The target was 3-hydroxybutyryl-CoA epimerase from Streptomyces, possibly a single domain of it.

Target sequence: MSAREPFVVTVCAACDRTAYPPRAACAGCWASDWRQVVVAEGVLDNVTILRRVAGVAELRDVALGVVRLDSGNRVIARIKGHPALGSAVTLSLDEGAVLARPSKNKIKKWWKGA

Starting binder sequence: SAFWDKVEDVYDIAMELGASPPQLKAAVKESPELRRAVLDLGEVVEEILEAGALPGDEDEAEMVRGIAEIYEVAKA

All structures and binding outcomes described here were predicted by computation, not measured.

The first variant, W4E/D9W, altered the binder's first helix, where Trp4 lay against target Lys104, Ile107 and Lys108, and Asp9 formed a salt bridge with target Arg4. Modelling indicated impaired binding. No reliable pose emerged, and the loss of either aromatic packing or the charge pair could have been responsible. The starting design remained the parent sequence, which changed only when a variant improved on it.

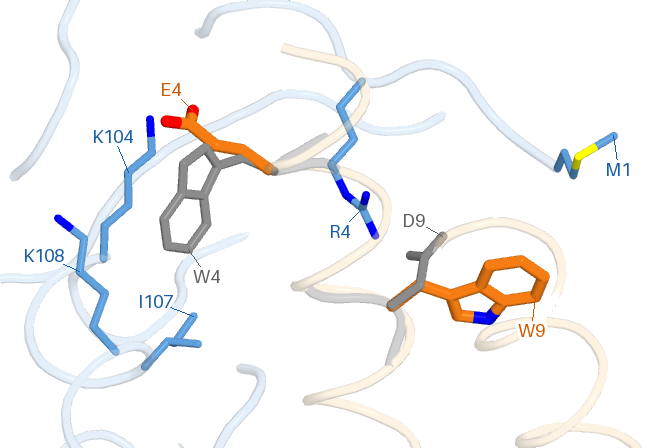
W4E/D9W laid onto the parent pose near target Arg4, Lys104, Ile107 and Lys108, with old side chains gray, new ones orange and target residues blue. The close-ups each come from a single predicted structure, whose polar contacts are dashed; a bond that most other predictions lack is treated as absent in the text.

L24K replaced a leucine in the binder's second helix that rested on target Trp111. The variant was predicted to associate far less readily than the parent sequence. It could not be placed with confidence, probably because a charged side chain suited this hydrophobic contact poorly.

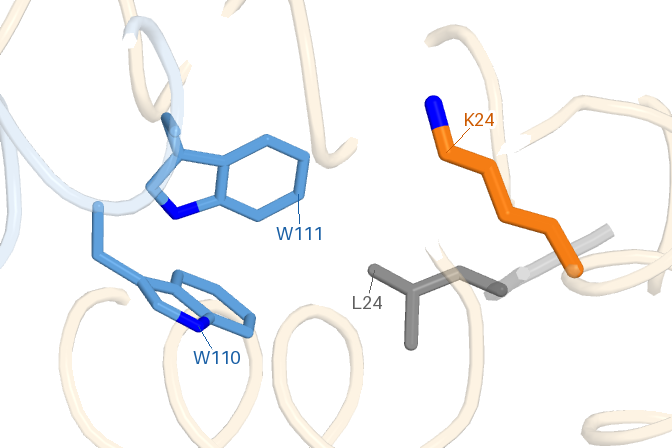
L24K laid onto the parent pose beside target Trp110 and Trp111.

D12S removed a first-helix carboxylate that paired with target Arg101. The variant was likely to bind about as well as the parent sequence. Ser12 only grazed target Gly81 and His82, but new contacts from binder Val7 to target Ile107 and binder Glu16 to target His82 may have offset the loss.

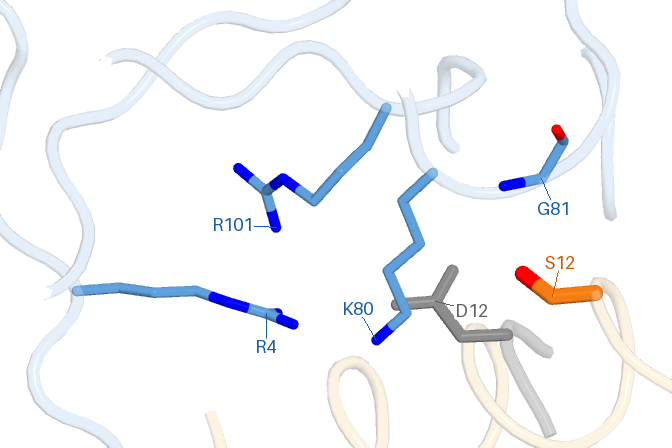
D12S with target Arg4, Lys80, Gly81 and Arg101.

E8I/I70L changed binder Glu8, which formed salt bridges with target Arg4 and Arg101, and Ile70, which met target Trp111 from the fourth helix. Together they left the modelled binder no more or less adhesive. Ile8 lay against Arg101, while Leu70 scarcely reached Trp111. Neither replacement's separate effect could be read from this pair.

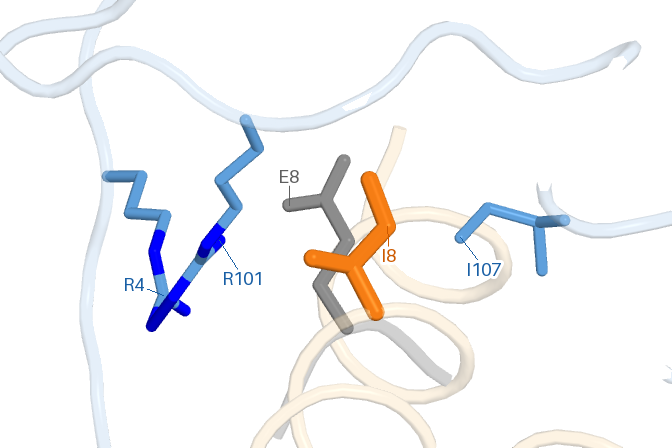
E8I with target Arg4, Arg101 and Ile107.

A14R lengthened a first-helix side chain that touched target Trp110. It did not appreciably change predicted binding. Arg14 still met the indole ring, suggesting room for a larger residue, although binder Asp12 lost its salt bridge to target Arg101.

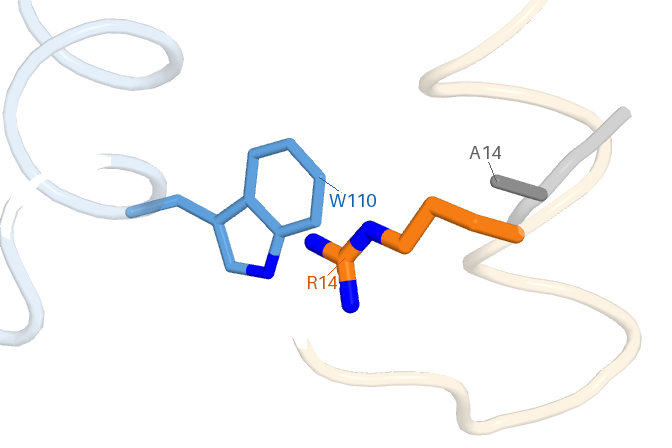
A14R beside target Trp110.

E8M exchanged the binder glutamate bridging target Arg4 and Arg101 for methionine. The binder was expected to bind about equally well. Met8 contacted target Thr90, Arg101 and Ile107 and made a backbone hydrogen bond with Arg101, while binder Asp9 gained a salt bridge to that arginine. These gains plausibly balanced the lost charge pairs.

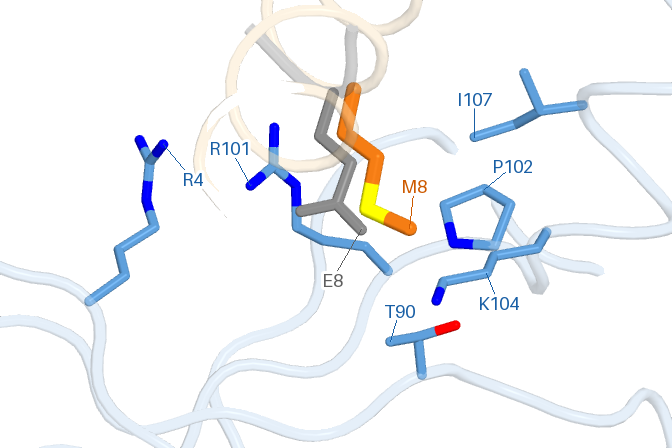
E8M among target Arg4, Thr90, Arg101 and Ile107.

D5N/M15D altered two first-helix residues: Asp5, held to target Arg4 by a salt bridge and a backbone hydrogen bond, and Met15, which lay on target Trp110. Modelling indicated improved binding, and the variant became the parent sequence. Asn5 kept the hydrogen bond, while Asp15 leaned against target Lys80 and hydrogen-bonded to the backbone of Gly81. A polar attachment to this loop was a plausible benefit, but neither replacement was tested alone.

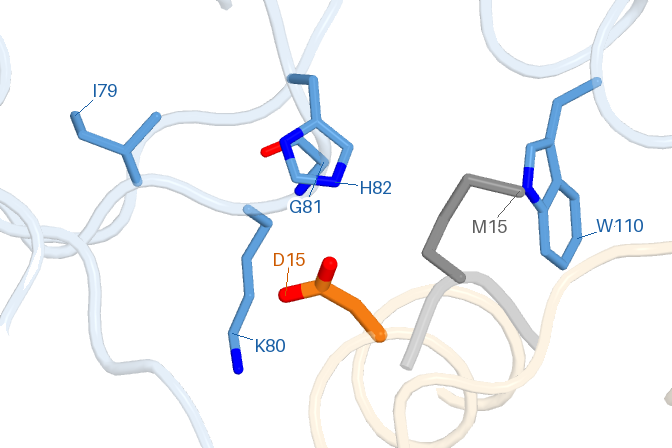
M15D with target Lys80, Gly81, His82 and Trp110.

E33S changed a residue in the binder's third helix that had no persistent target contact. The variant was predicted to associate about as readily as the parent sequence. Ser33 also stayed clear of the target, which probably explained the tolerance.

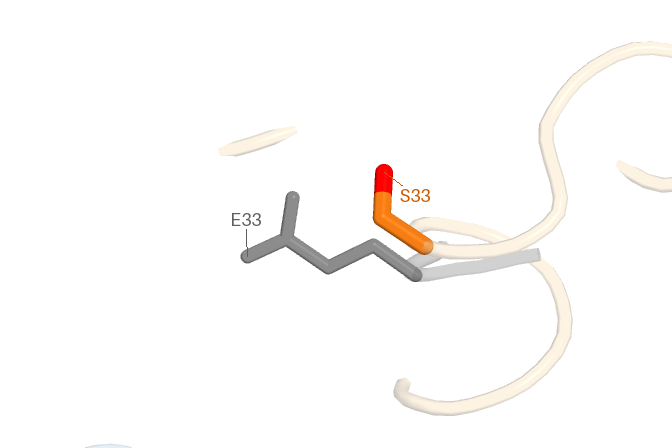
E33S, with no target residue near enough to be drawn.

L41H/E60A replaced third-helix Leu41, which touched target Trp111, and fourth-helix Glu60, which formed a salt bridge with target Lys108. The variant was likely to bind far less avidly than the parent sequence. No dependable pose was obtained. A polar histidine may have disturbed the packing around Trp111, although the lost charge pair could also have contributed.

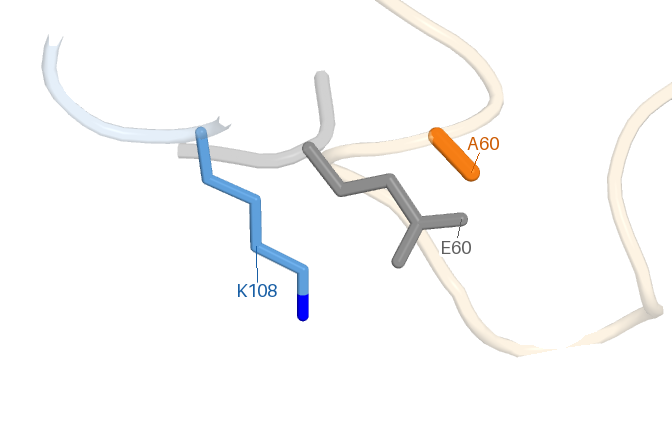
E60A beside target Lys108.

E60Y changed only the binder glutamate paired with target Lys108. It left the modelled binder about as adhesive as before. Tyr60 merely brushed the lysine, so this salt bridge appeared dispensable, pointing tentatively to L41H as the cause of the preceding loss.

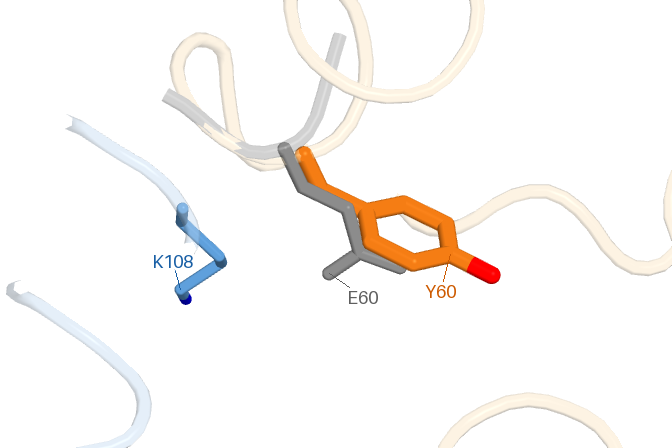
E60Y beside target Lys108.

N5D/V45A restored aspartate at binder position 5, where asparagine made a backbone hydrogen bond with target Arg4, and shortened third-helix Val45, which had no lasting target contact. The pair hurt predicted binding. The hydrogen bond survived and Ala45 stayed off the target, but binder Val10, Tyr11 and Asp15 lost their packing against target Trp111, Gly81 and Lys80, respectively. Either replacement might have shifted the first helix.

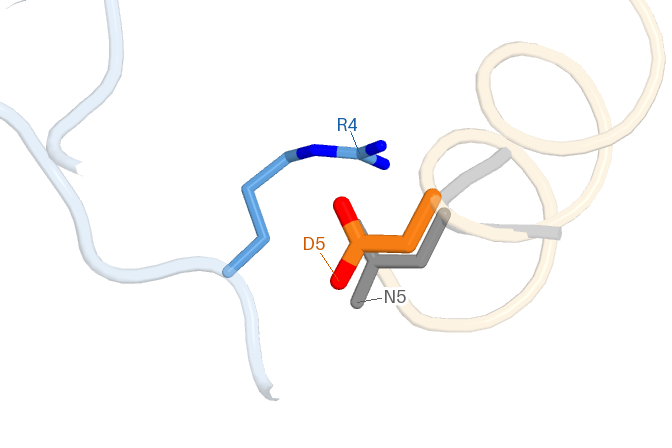
N5D beside target Arg4.

I13L/P21M changed first-helix Ile13, which lacked a stable target contact, and second-helix Pro21, which sat against target Trp110, Gly113 and Ala114. The variant was expected to bind about as well as the parent sequence. Leu13 remained uninvolved, and Met21 touched Trp110, Trp111 and Ala114, apparently exchanging one adequate nonpolar contact for another.

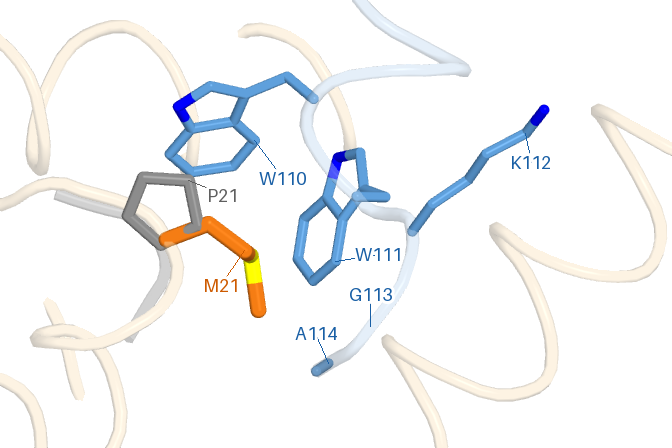
P21M with target Trp110, Trp111, Gly113 and Ala114.

E8I was next made alone, again removing the binder's salt bridges from position 8 to target Arg4 and Arg101. Modelling indicated improved binding, and this variant became the parent sequence. Ile8 packed against both arginines and target Ile107, probably using the hydrocarbon portions of the arginine side chains. Because E8M and E8I/I70L had been neutral in the starting design, the benefit may have depended on isoleucine's shape or on the accompanying residues.

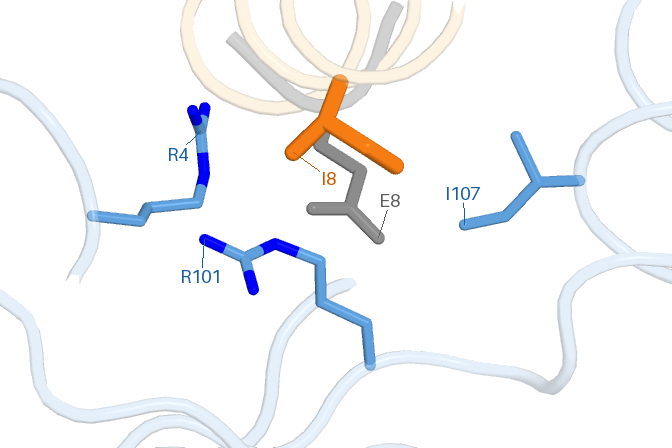
E8I with target Arg4, Arg101 and Ile107.

Y11F removed the hydroxyl from a first-helix ring lying against target Pro102, Ile107 and Trp110. The variant was predicted to associate more readily and became the parent sequence. Phe11 kept those contacts and also reached target Lys80 and Gly81. Without a hydroxyl to accommodate, the ring presumably settled more easily into this largely nonpolar site.

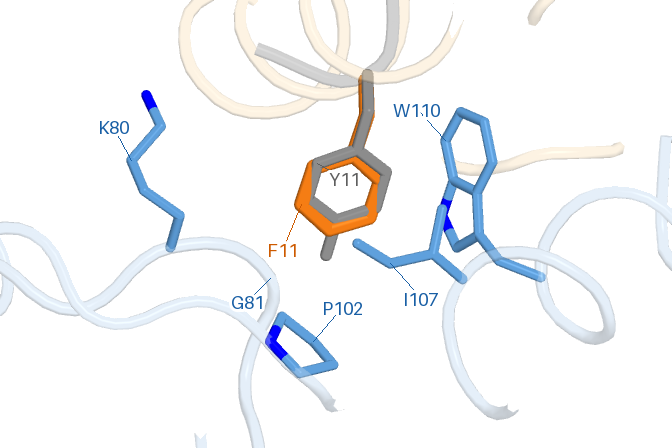
Y11F among target Lys80, Gly81, Pro102, Ile107 and Trp110.

D12Y/L17H altered two first-helix residues. Asp12, although close to the like-charged target Asp94, paired with target Arg4 and Arg101 and made a backbone hydrogen bond with Lys80; Leu17 made one with target Arg60. The variant was likely to bind far less avidly than the parent sequence, and no credible pose was found. Since serine had earlier been tolerated at position 12, tyrosine's bulk or the new histidine seemed a likelier cause than charge loss alone.

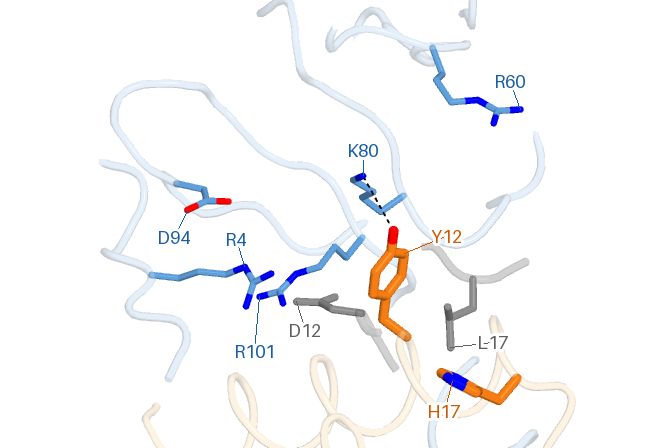
D12Y/L17H with target Arg4, Arg60, Lys80, Asp94 and Arg101.

I8E returned glutamate to the binder position where isoleucine rested on target Arg4 and Arg101. It rendered the modelled binder less adhesive. Both salt bridges re-formed, but binder Leu17 and Asp59 lost contacts with target Arg60 and Lys109, respectively. The charge pairs may not have repaid the cost of stripping water from the carboxylate.

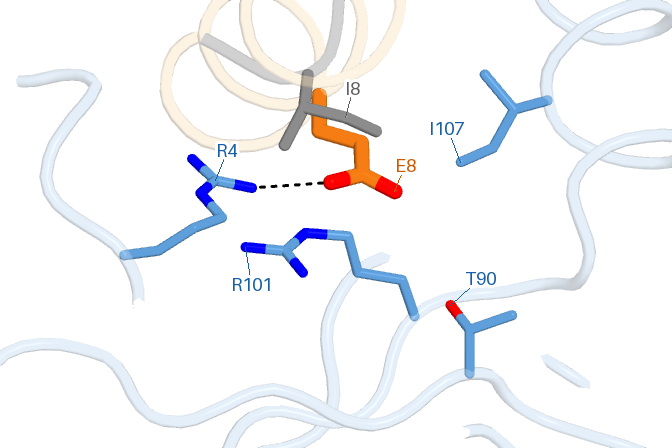
I8E with target Arg4, Thr90, Arg101 and Ile107.

E60Q neutralized a binder glutamate that by then only skimmed target Lys108. It made little difference to predicted binding. Gln60 was just as peripheral, consistent with the earlier tolerance of tyrosine.

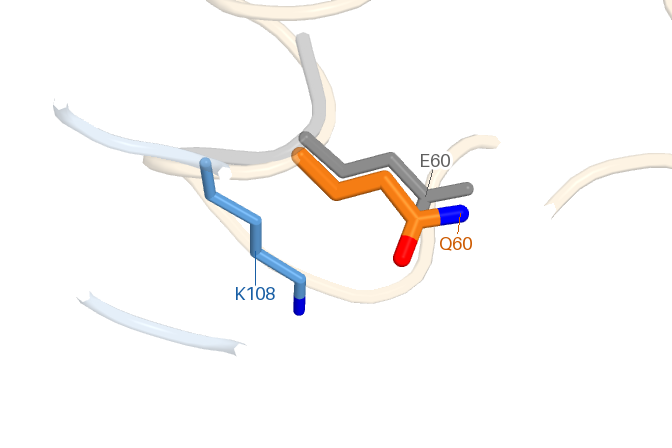
E60Q beside target Lys108.

The best design overall carried D5N/E8I/Y11F/M15D. It had a confidently modelled interface and was predicted to bind far better than the starting design.

Final binder sequence: SAFWNKVIDVFDIADELGASPPQLKAAVKESPELRRAVLDLGEVVEEILEAGALPGDEDEAEMVRGIAEIYEVAKA

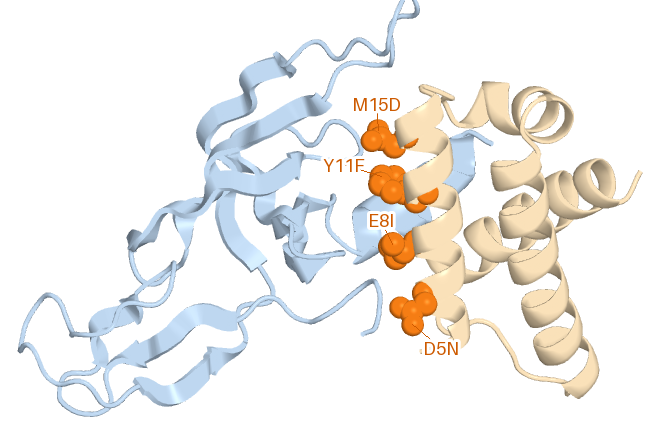
The whole final complex, with the target pale blue, the binder pale orange and side chains that differ from the start as orange spheres.

The predictions favored a binder that enclosed the target's helical Ile107, Trp110 and Trp111 in nonpolar side chains. Binder Trp4 and Phe11 covered Ile107, with phenylalanine preferred to tyrosine, while Val10, Leu24, Leu41, Met63 and Ile67 surrounded Trp111. At position 8, isoleucine was preferred to glutamate despite the neighboring arginines.

Acidic residues complemented the basic surface around this patch: binder Asp9 and Asp12 faced target Arg4, Asp12 also reached Arg101, Asp15 and Glu16 met Lys80, and Asp57 paired with Lys108. Asn5 and Asp15 were supported only as a pair. Binder positions 14, 21, 33 and 60 accepted some variation.

The clearest thing to avoid was lysine at binder position 24. With less certainty, because they came in pairs, the predictions also disfavored W4E/D9W, L41H/E60A, N5D/V45A and D12Y/L17H. Overall, they favored preserving hydrophobic packing on the target helix over adding every possible salt bridge.